# Nanobody variants against a bacterial fructose phosphotransferase

The target is bacterial protein-N(pi)-phosphohistidine--D-fructose phosphotransferase.

Target sequence: MNILAITACPTGIAHTYMAAEQLERTGKQLGHTIKVETQGAMGLENRLTEEDIAHADALILAADIAVEGRDRFAALTRVVEVPVQAAIRNPAEIFARLEA

Starting nanobody (VHH), numbered sequentially along the chain: QVQLVESGGGMVQPGGSLRLSCAASGFTFSKYLMAWVRRAPGKGPEWVSTIGGEMLSEYYADSVKGRFTISRDNAKNTLYLQMNSLKPEDTALYYCARLDYEVDDQGITVIIYWGQGTQVTVSS

In silico complex, binder last:
């Protein structure tokens, strides 16, 4: 699947990037294409484009705060929302929920 | 024991370049996210750049995008920051950091291991 993700955390400078690493690694290991936008201490990075969204099969929102630009994803129906910690602790379960 | 030793700082004129290095020991370097964090006089810490361990994804603060490049050499256990087009506002003590975490019954606690820092001074 072509999977997009957003990681965002208000308190953890590092949580956002650790979650992104885990989602990228696990998604790749499971044979998916994954792109992760981070909304963390260093600002918005790896912004998901209109083209990315148009070709996406699924979305992971790994966020403890309101995600910036959430309306961009209004047409996507396969969406999993989790706390950022879930993406660090057990990323494989998140992908299993998407594939169900 | 975790050790991080920064080097490569110095004085440079605006527009100049410096390359910082961080020699790492006491852990499996390639498994950890690494970061550069700077502290300007009278200011709190500012996260400059982060690089993933296995995925090697690179992240930059808006203030340094296009000017700074983070990299790592996992064979030499060394983290780098190439700083180009330096500005007076880049003047700071630059720290190498290893990002880690512990899992407990209350959740995940982030643990950061710091080096001693290397001074970068950009002035006319």
């Amino acid at each position: 699947m072509n999977i997009l993700a957003i990681t965002a955390c208000p308190t953890g400078i590092a949580h956002t990037y650790m979650a992104a690493e885990q989602l990228e690694r696990t998604g790749k290991q499971l044979g998916h294409t994954i792109k992760v936008e981070t909304q963390g201490a260093m600002g918005l990075e790896n912004r998901l484009t209109e083209e990315d969204i148009a070709h996406a099969d699924a979305l992971i929102l790994a966020a403890d705060i309101a995600v910036e630009g959430r309306d961009r994803f209004a047409a996507l129906t396969r969406v999993v929302e989790v706390p950022v910690q879930a993406a660090i602790r057990n990323p494989a379960e998140i992908f299993a929920r998407l594939e169900a | 024991q975790v050790q991080l030793v920064e080097s490569g700082g110095g004085m440079v004129q605006p527009g100049g370049s410096l390359r910082l290095s961080c020699a790492a020991s006491g852990f499996t370097f390639s498994k950890y996210l690494m970061a550069w964090v700077r502290r300007a006089p009278g200011k709190g810490p500012e996260w400059v750049s982060t690089i993933g361990g296995e995925m090697l994804s690179e992240y930059y603060a808006d203030s340094v995008k296009g000017r700074f490049t983070i990299s790592r050499d996992n064979a030499k256990n060394t983290l780098y920051l190439q700083m180009n087009s330096l500005k007076p506002e880049d003047t700071a003590l630059y720290y190498c950091a290893r990002l880690d975490y512990e899992v407990d019954d209350q959740g995940i606690t982030v643990i950061i291991y710091w080096g001693q820092g290397t001074q970068v001074t950009v002035s006319s």

All structures here are computed, and the effect of each sequence change is inferred from the predicted interface rather than measured.

## Round 1: p.Tyr101Asn

The CDR3 replacement p.Tyr101Asn is predicted to impair binding severely compared with the starting design, our baseline. The binder's Tyr101 rests against target Met18 and Ile88. Asparagine is shorter and more polar, so it probably cannot cover this hydrophobic pair, although the variant's pose is too uncertain to show its contacts.

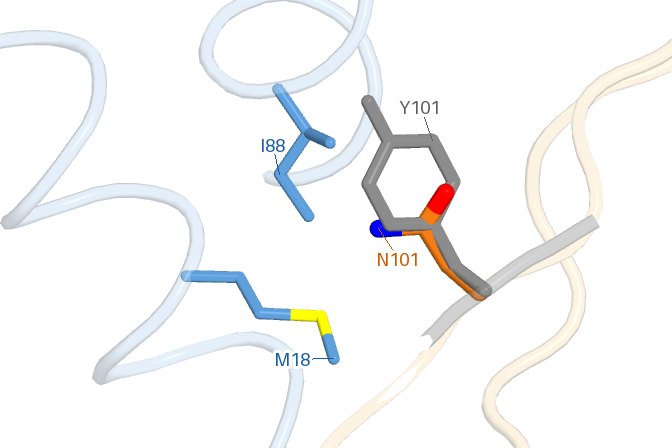
The p.Tyr101Asn site with target Met18 and Ile88, showing the old side chain in gray, the new one in orange and target residues in blue. Dashes in these pictures mark polar contacts in a single prediction; the text counts only contacts that most of the models share.

## Round 2: p.Leu56Ile

In CDR2, p.Leu56Ile is predicted to impair binding. The binder's Leu56 only grazes target Glu21, and the variant cannot be placed reliably, so contacts do not explain the loss. Position 56 may matter more for the shape of its own loop.

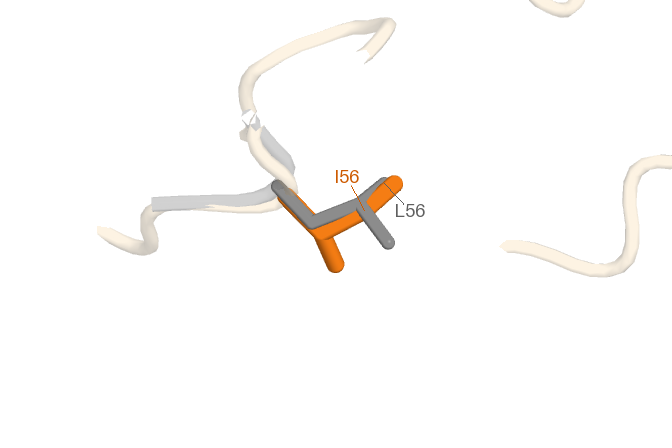
The p.Leu56Ile site, with no target residue near enough to draw.

## Round 3: p.Gly52Lys

Also in CDR2, p.Gly52Lys is predicted to impair binding greatly. The binder's Gly52 makes only marginal contact with target Glu21. Lysine might seem a natural partner for that acid, but no dependable complex emerges. There is plausibly too little room for a long side chain where the loop's backbone approaches the target helix.

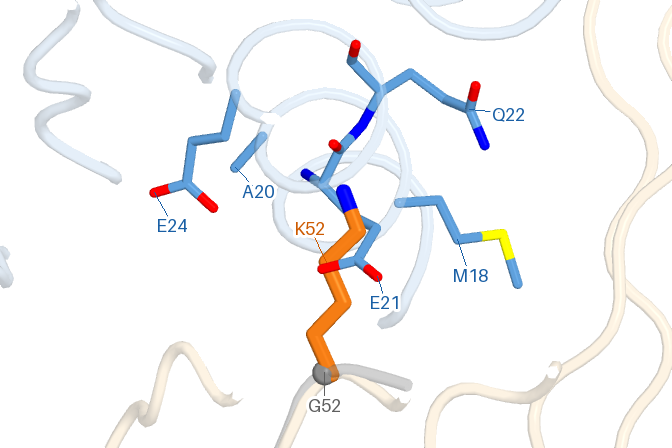
The p.Gly52Lys variant laid onto the baseline pose, with target Met18, Ala20, Glu21, Gln22 and Glu24.

## Round 4: p.Glu54Gln

The CDR2 replacement p.Glu54Gln is predicted to impair binding sharply. The binder's Glu54 forms a salt bridge with target Arg25 and a backbone hydrogen bond to target Glu21. Glutamine has nearly the same shape but no charge, which points to the salt bridge as the important loss. The variant's own contacts are uncertain.

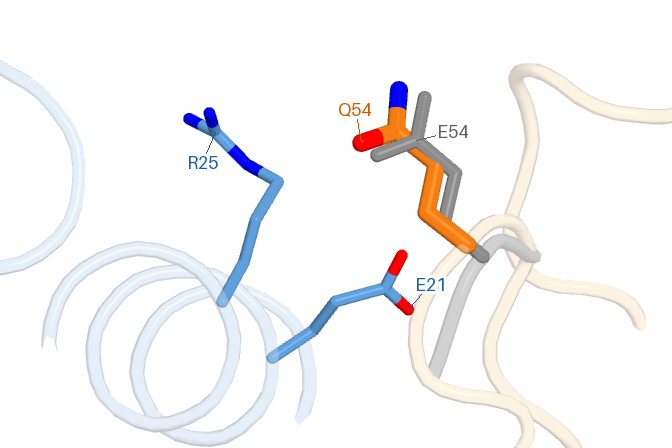
The p.Glu54Gln site with target Glu21 and Arg25.

## Round 5: p.Leu99Ile

Exchanging isomers in CDR3, p.Leu99Ile, is predicted to impair binding. The binder's Leu99 sits against target Ala14. Isoleucine is similarly hydrophobic but branches nearer the backbone, and may fit this small residue less well. Without a trustworthy pose, that explanation stays tentative.

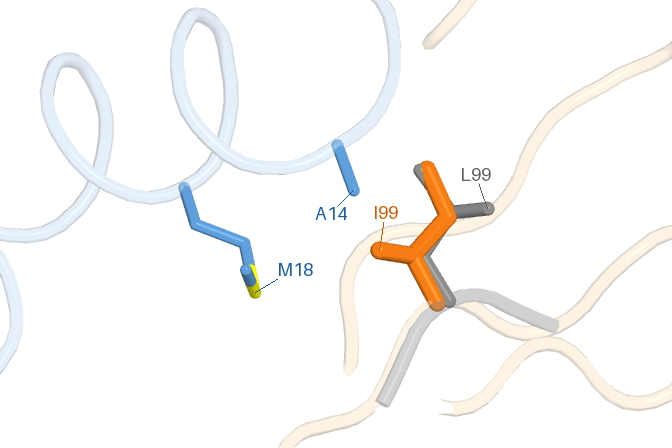
The p.Leu99Ile site with target Ala14 and Met18.

## Round 6: p.Leu56Lys

Back in CDR2, p.Leu56Lys is predicted to impair binding. The original leucine lies at the edge of contact with target Glu21, and the variant's placement is too doubtful to show whether lysine pairs with it. Since both a charged and a hydrophobic substitute fare worse, an effect on the loop itself remains a reasonable guess.

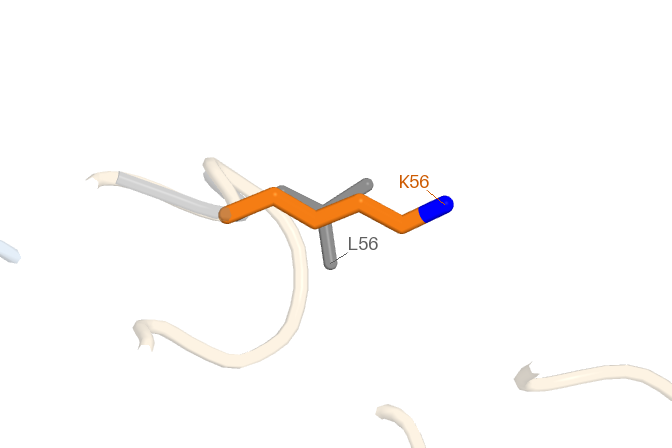
The p.Leu56Lys site, with no target residue within drawing distance.

## Round 7: p.Leu33Asn

In CDR1, p.Leu33Asn is predicted to impair binding severely. The binder's Leu33 nestles against Tyr17, Met18 and Glu21 on one face of a target helix. The variant finds no convincing pose. Burying an amide without hydrogen-bond partners is costly, which may be why asparagine suits this largely nonpolar patch poorly.

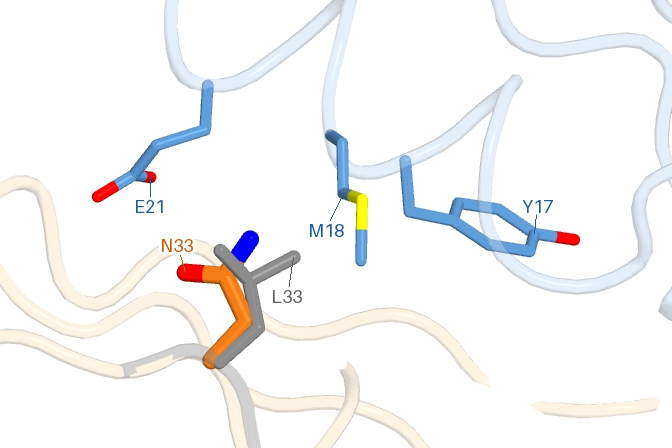
The p.Leu33Asn variant laid onto the baseline pose, with target Tyr17, Met18 and Glu21.

## Round 8: p.Met55Arg

With p.Met55Arg in CDR2, binding is predicted to be greatly impaired. The binder's Met55 lies along target Glu21, Glu24 and Arg25, and its backbone hydrogen-bonds to Glu21. Arginine could in principle pair with the acids, but its bulky, charged tip may be repelled by Arg25. The variant's pose is too unreliable to test this.

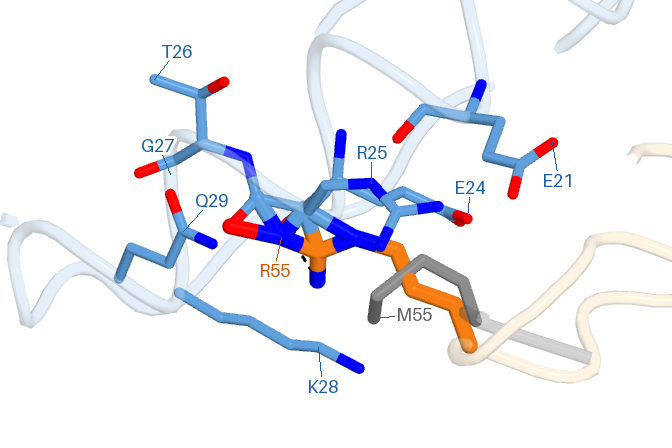
The p.Met55Arg site with target residues including Glu21, Glu24, Arg25 and Lys28.

## Round 9: p.Gly107Ser

The CDR3 replacement p.Gly107Ser is predicted to leave binding essentially unchanged. Glycine and serine both merely brush target Gln85 and Arg89, so the small side chain seems to be tolerated without adding anything. The starting design is still the baseline.

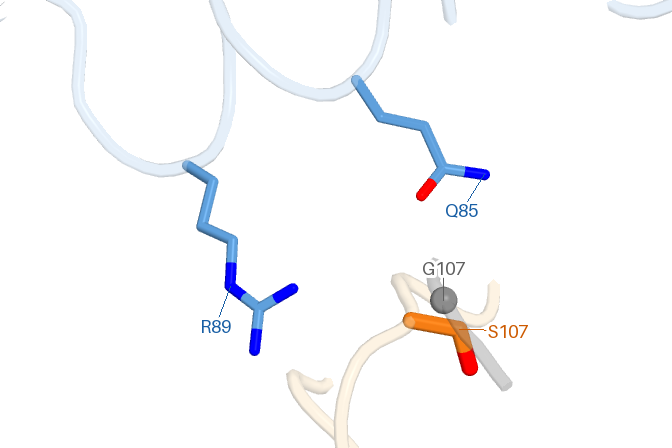
The p.Gly107Ser site with target Gln85 and Arg89.

## Round 10: p.Thr50Ile

At the start of CDR2, p.Thr50Ile is predicted to improve binding. The binder's Thr50 contacts target Tyr17; isoleucine keeps that contact and also reaches target Met42. It preserves threonine's branching while exchanging the hydroxyl for an ethyl group, which probably fills out the hydrophobic packing. Ile50 joins the baseline.

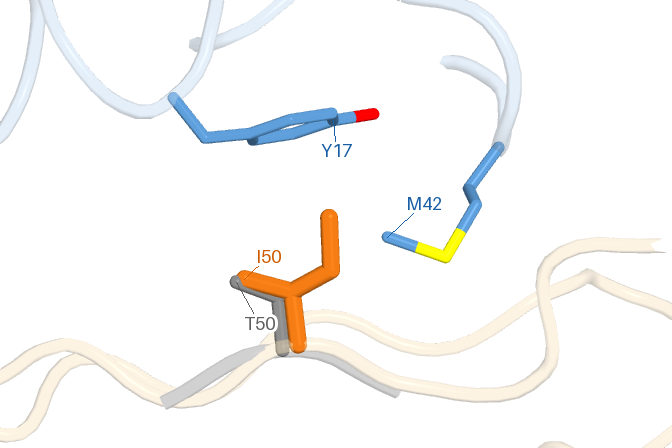
The p.Thr50Ile site with target Tyr17 and Met42.

## Round 11: p.Val110Glu

In CDR3, p.Val110Glu is predicted to improve binding. The baseline's Val110 touches target Ala14, His15 and Met18. Glutamate instead lies against Gly12, Ala14 and His15, and hydrogen-bonds to the target backbone at Ile13, Ala14 and His15.

Here a target loop turns into a helix. Backbone NH groups at the start of a helix often lack partners and welcome a carboxylate, which probably explains the gain, even though binder Val103 loses contact with target Arg89. Glu110 is carried forward with Ile50.

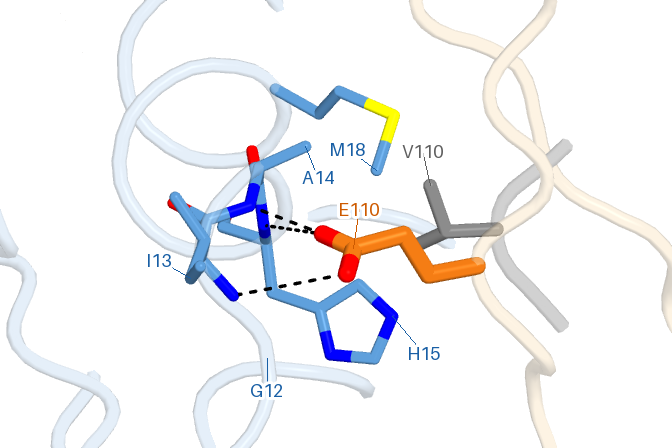
The p.Val110Glu site with target Gly12, Ile13, Ala14, His15 and Met18.

## Round 12: p.Ile108Val

Predicted binding holds about level with p.Ile108Val in CDR3. Both residues fit against target Gln85, Ile88 and Arg89 and make a backbone hydrogen bond to Gln85. Valine adds a backbone hydrogen bond to target His15, and binder Val103 regains target Arg89. These extra contacts bring no clear benefit, and the baseline keeps Ile108.

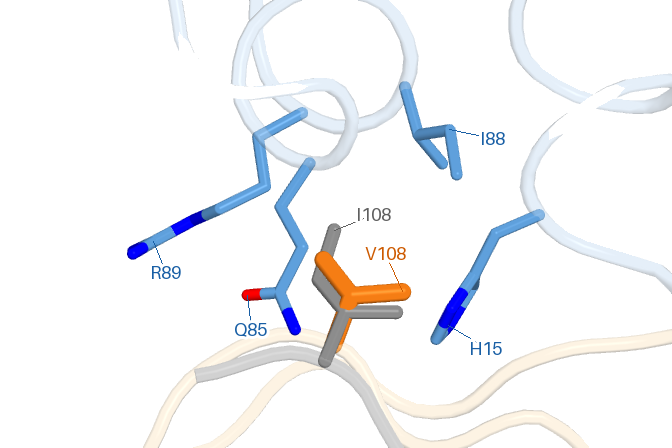
The p.Ile108Val site with target His15, Gln85, Ile88 and Arg89.

## Round 13: p.Ile50Thr and p.Ile108Val

Combining p.Ile50Thr in CDR2 with p.Ile108Val in CDR3 is predicted to impair binding. Thr50 keeps target Tyr17 but loses Met42. Val108 retains its backbone bond to target Gln85 and touches His15 and Gln85, but no longer Ile88 or Arg89. Binder Asp62 also comes near the like-charged target Glu45.

Because valine alone is neutral in round 12, the return to threonine is the likely cause, consistent with round 10. The baseline stands.

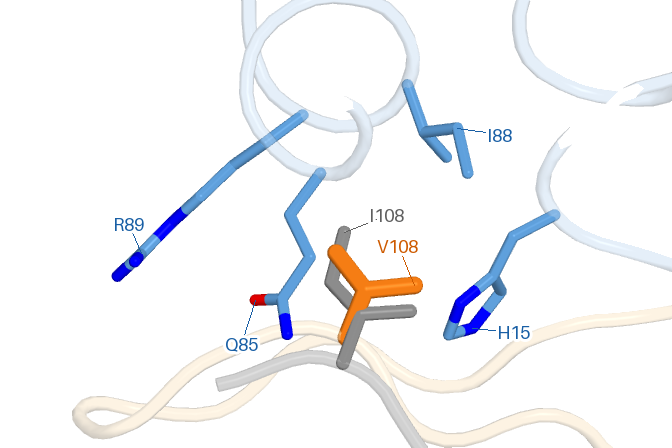
The p.Ile108Val site in this variant, with target His15, Gln85, Ile88 and Arg89.

## Round 14: p.Gly107His

The CDR3 replacement p.Gly107His is predicted to make little difference to binding. Glycine skims target Gln85 and Arg89, while histidine skims only Gln85. The position apparently has room for a ring, but the ring forms no substantial contact in this variant, which is not adopted.

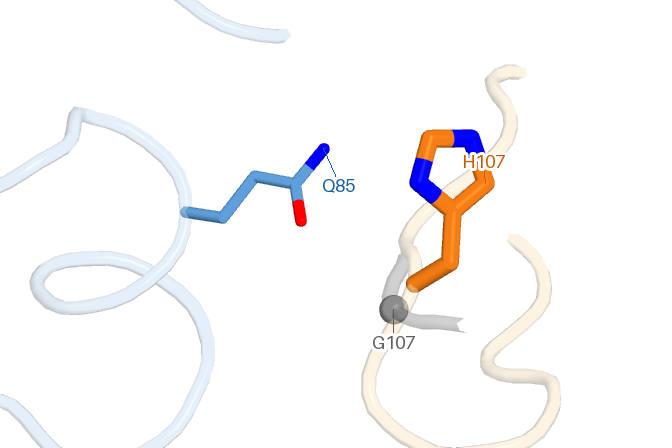
The p.Gly107His site with target Gln85.

## Round 15: p.Tyr59His and p.Tyr101Arg

Together, p.Tyr59His in CDR2 and p.Tyr101Arg in CDR3 are predicted to impair binding severely. The binder's Tyr59 spans target Tyr17, Thr38, Met42 and Glu45. Histidine loses Thr38 but adds a hydrogen bond to Glu45, against which binder Lys65 now also rests. Arg101 still touches target Met18 and Ile88, as tyrosine does.

A smaller ring at 59 or a charge on the hydrophobic patch at 101 could be responsible, but this round cannot separate them. Neither is kept.

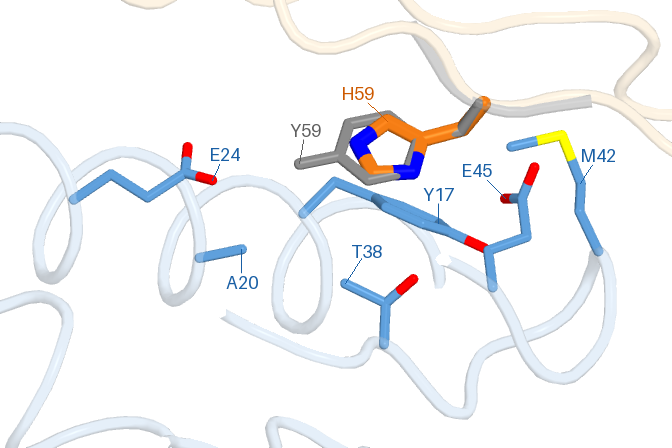
The p.Tyr59His site with target Tyr17, Ala20, Glu24, Thr38, Met42 and Glu45.

## Round 16: p.Met55His and p.Glu110Met

Pairing p.Met55His in CDR2 with p.Glu110Met in CDR3 is predicted to impair binding greatly. His55 gives up methionine's contacts with target Glu21, lying instead against Glu24, Arg25 and Lys28 and hydrogen-bonding to the Arg25 backbone. Met110 touches target Ala14 and Met18 but lacks glutamate's bonds to the target backbone.

Elsewhere, binder Glu54 and Ile108 lose their backbone bonds to target Glu21 and Gln85, respectively, and binder Leu99 leaves target Ala14. Both loops seem to be disturbed, though neither replacement can be blamed alone. The baseline is unchanged.

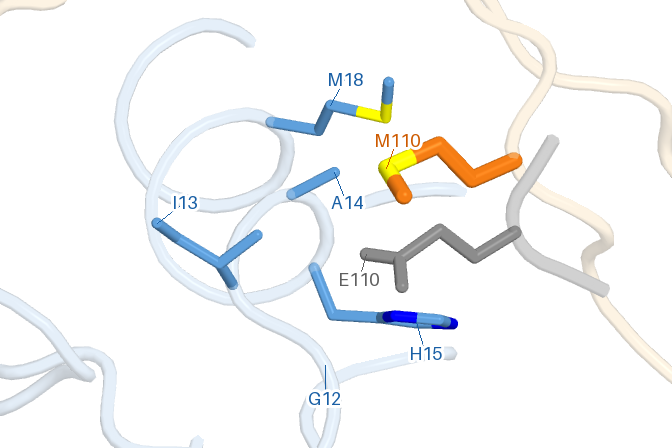
The p.Glu110Met site with target Gly12, Ile13, Ala14, His15 and Met18.

## Round 17: p.Ser57Gly and p.Tyr101Arg

Binding is predicted to be sharply impaired by p.Ser57Gly in CDR2 together with p.Tyr101Arg in CDR3. In the baseline, Ser57 hydrogen-bonds to target Glu24, and Tyr101 covers target Met18 and Ile88. The variant has no credible pose and is set aside.

Every variant lacking Tyr101 has fared far worse, suggesting that the ring matters. However, glycine removes a hydroxyl and adds flexibility, so it may contribute too.

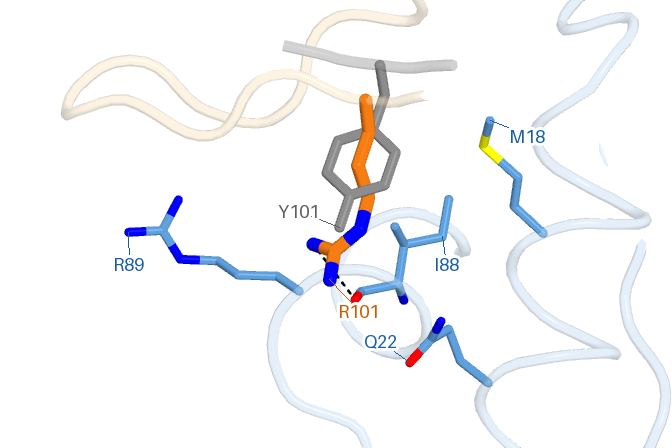
The p.Tyr101Arg site with target Met18, Gln22, Ile88 and Arg89.

## Round 18: p.Gly107His and p.Ile108Val

The adjacent CDR3 replacements p.Gly107His and p.Ile108Val are predicted to improve binding. Where glycine hardly meets the target, His107 hydrogen-bonds to Gln85. Val108 keeps isoleucine's contacts with target Gln85, Ile88 and Arg89 and adds a backbone bond to His15. Target Arg89 also gains contact with binder Val103 and a hydrogen bond to the backbone of binder Gln106.

Each replacement is neutral alone, so the benefit belongs to the pair. Perhaps the smaller valine lets the loop settle where histidine can reach its partner. Both enter the baseline.

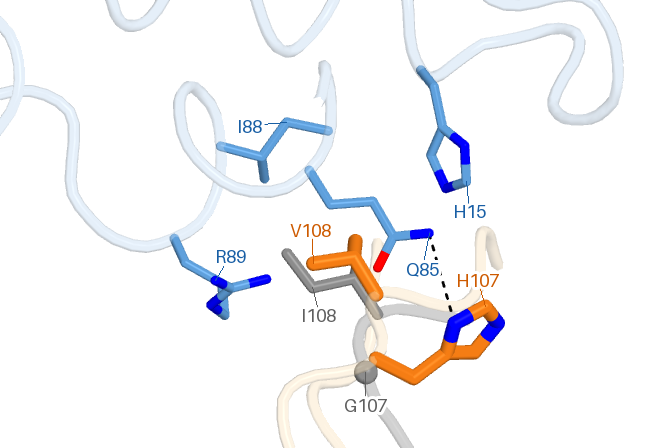
The p.Gly107His and p.Ile108Val sites with target His15, Gln85, Ile88 and Arg89.

## The final design

The best variant in the series carries p.Thr50Ile, p.Gly107His, p.Ile108Val and p.Val110Glu. Together these are predicted to improve binding greatly over the start, with moderate confidence in the modelled interface.

Final sequence: QVQLVESGGGMVQPGGSLRLSCAASGFTFSKYLMAWVRRAPGKGPEWVSIIGGEMLSEYYADSVKGRFTISRDNAKNTLYLQMNSLKPEDTALYYCARLDYEVDDQHVTEIIYWGQGTQVTVSS

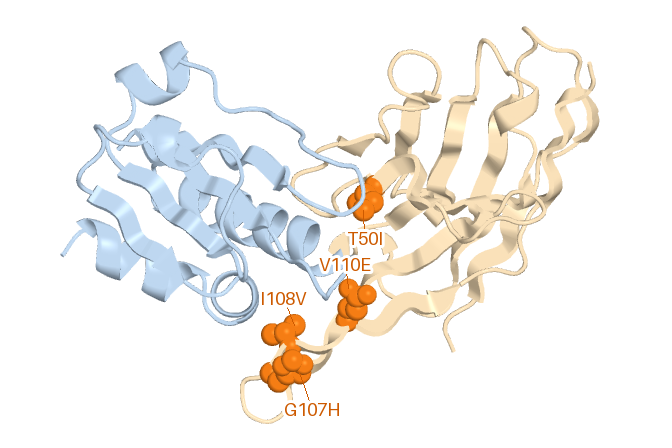
The whole final complex, with the target in pale blue, the binder in pale orange and side chains that differ from the start as orange spheres.

## What this target wants from a binder

The predictions favor hydrophobic cover over target Ala14, Tyr17, Met18, Met42 and Ile88. The binder supplies it through aliphatic Leu33, Ile50 and Leu99 and aromatic Tyr101. Its Tyr59 and Trp47 also contribute contacts, though the first is varied only in a pair and the second not at all.

Around that core, they favor well-placed polar groups: an acid at binder position 54 facing target Arg25, and another at 110 facing the backbone where the target helix begins. The CDR2 backbone holds target Glu21, with glycine preferred at 52, methionine at 55 and leucine at 56. Near target Gln85 and Arg89, binder His107 and Val108 are favored as a pair.

The predictions argue against asparagine in the hydrophobic core, neutralizing binder Glu54, and placing long positive side chains at 52, 55 or 56 simply because target acids lie nearby. Even exchanging leucine for isoleucine at 56 or 99 is disfavored, so side-chain shape appears to matter alongside hydrophobicity.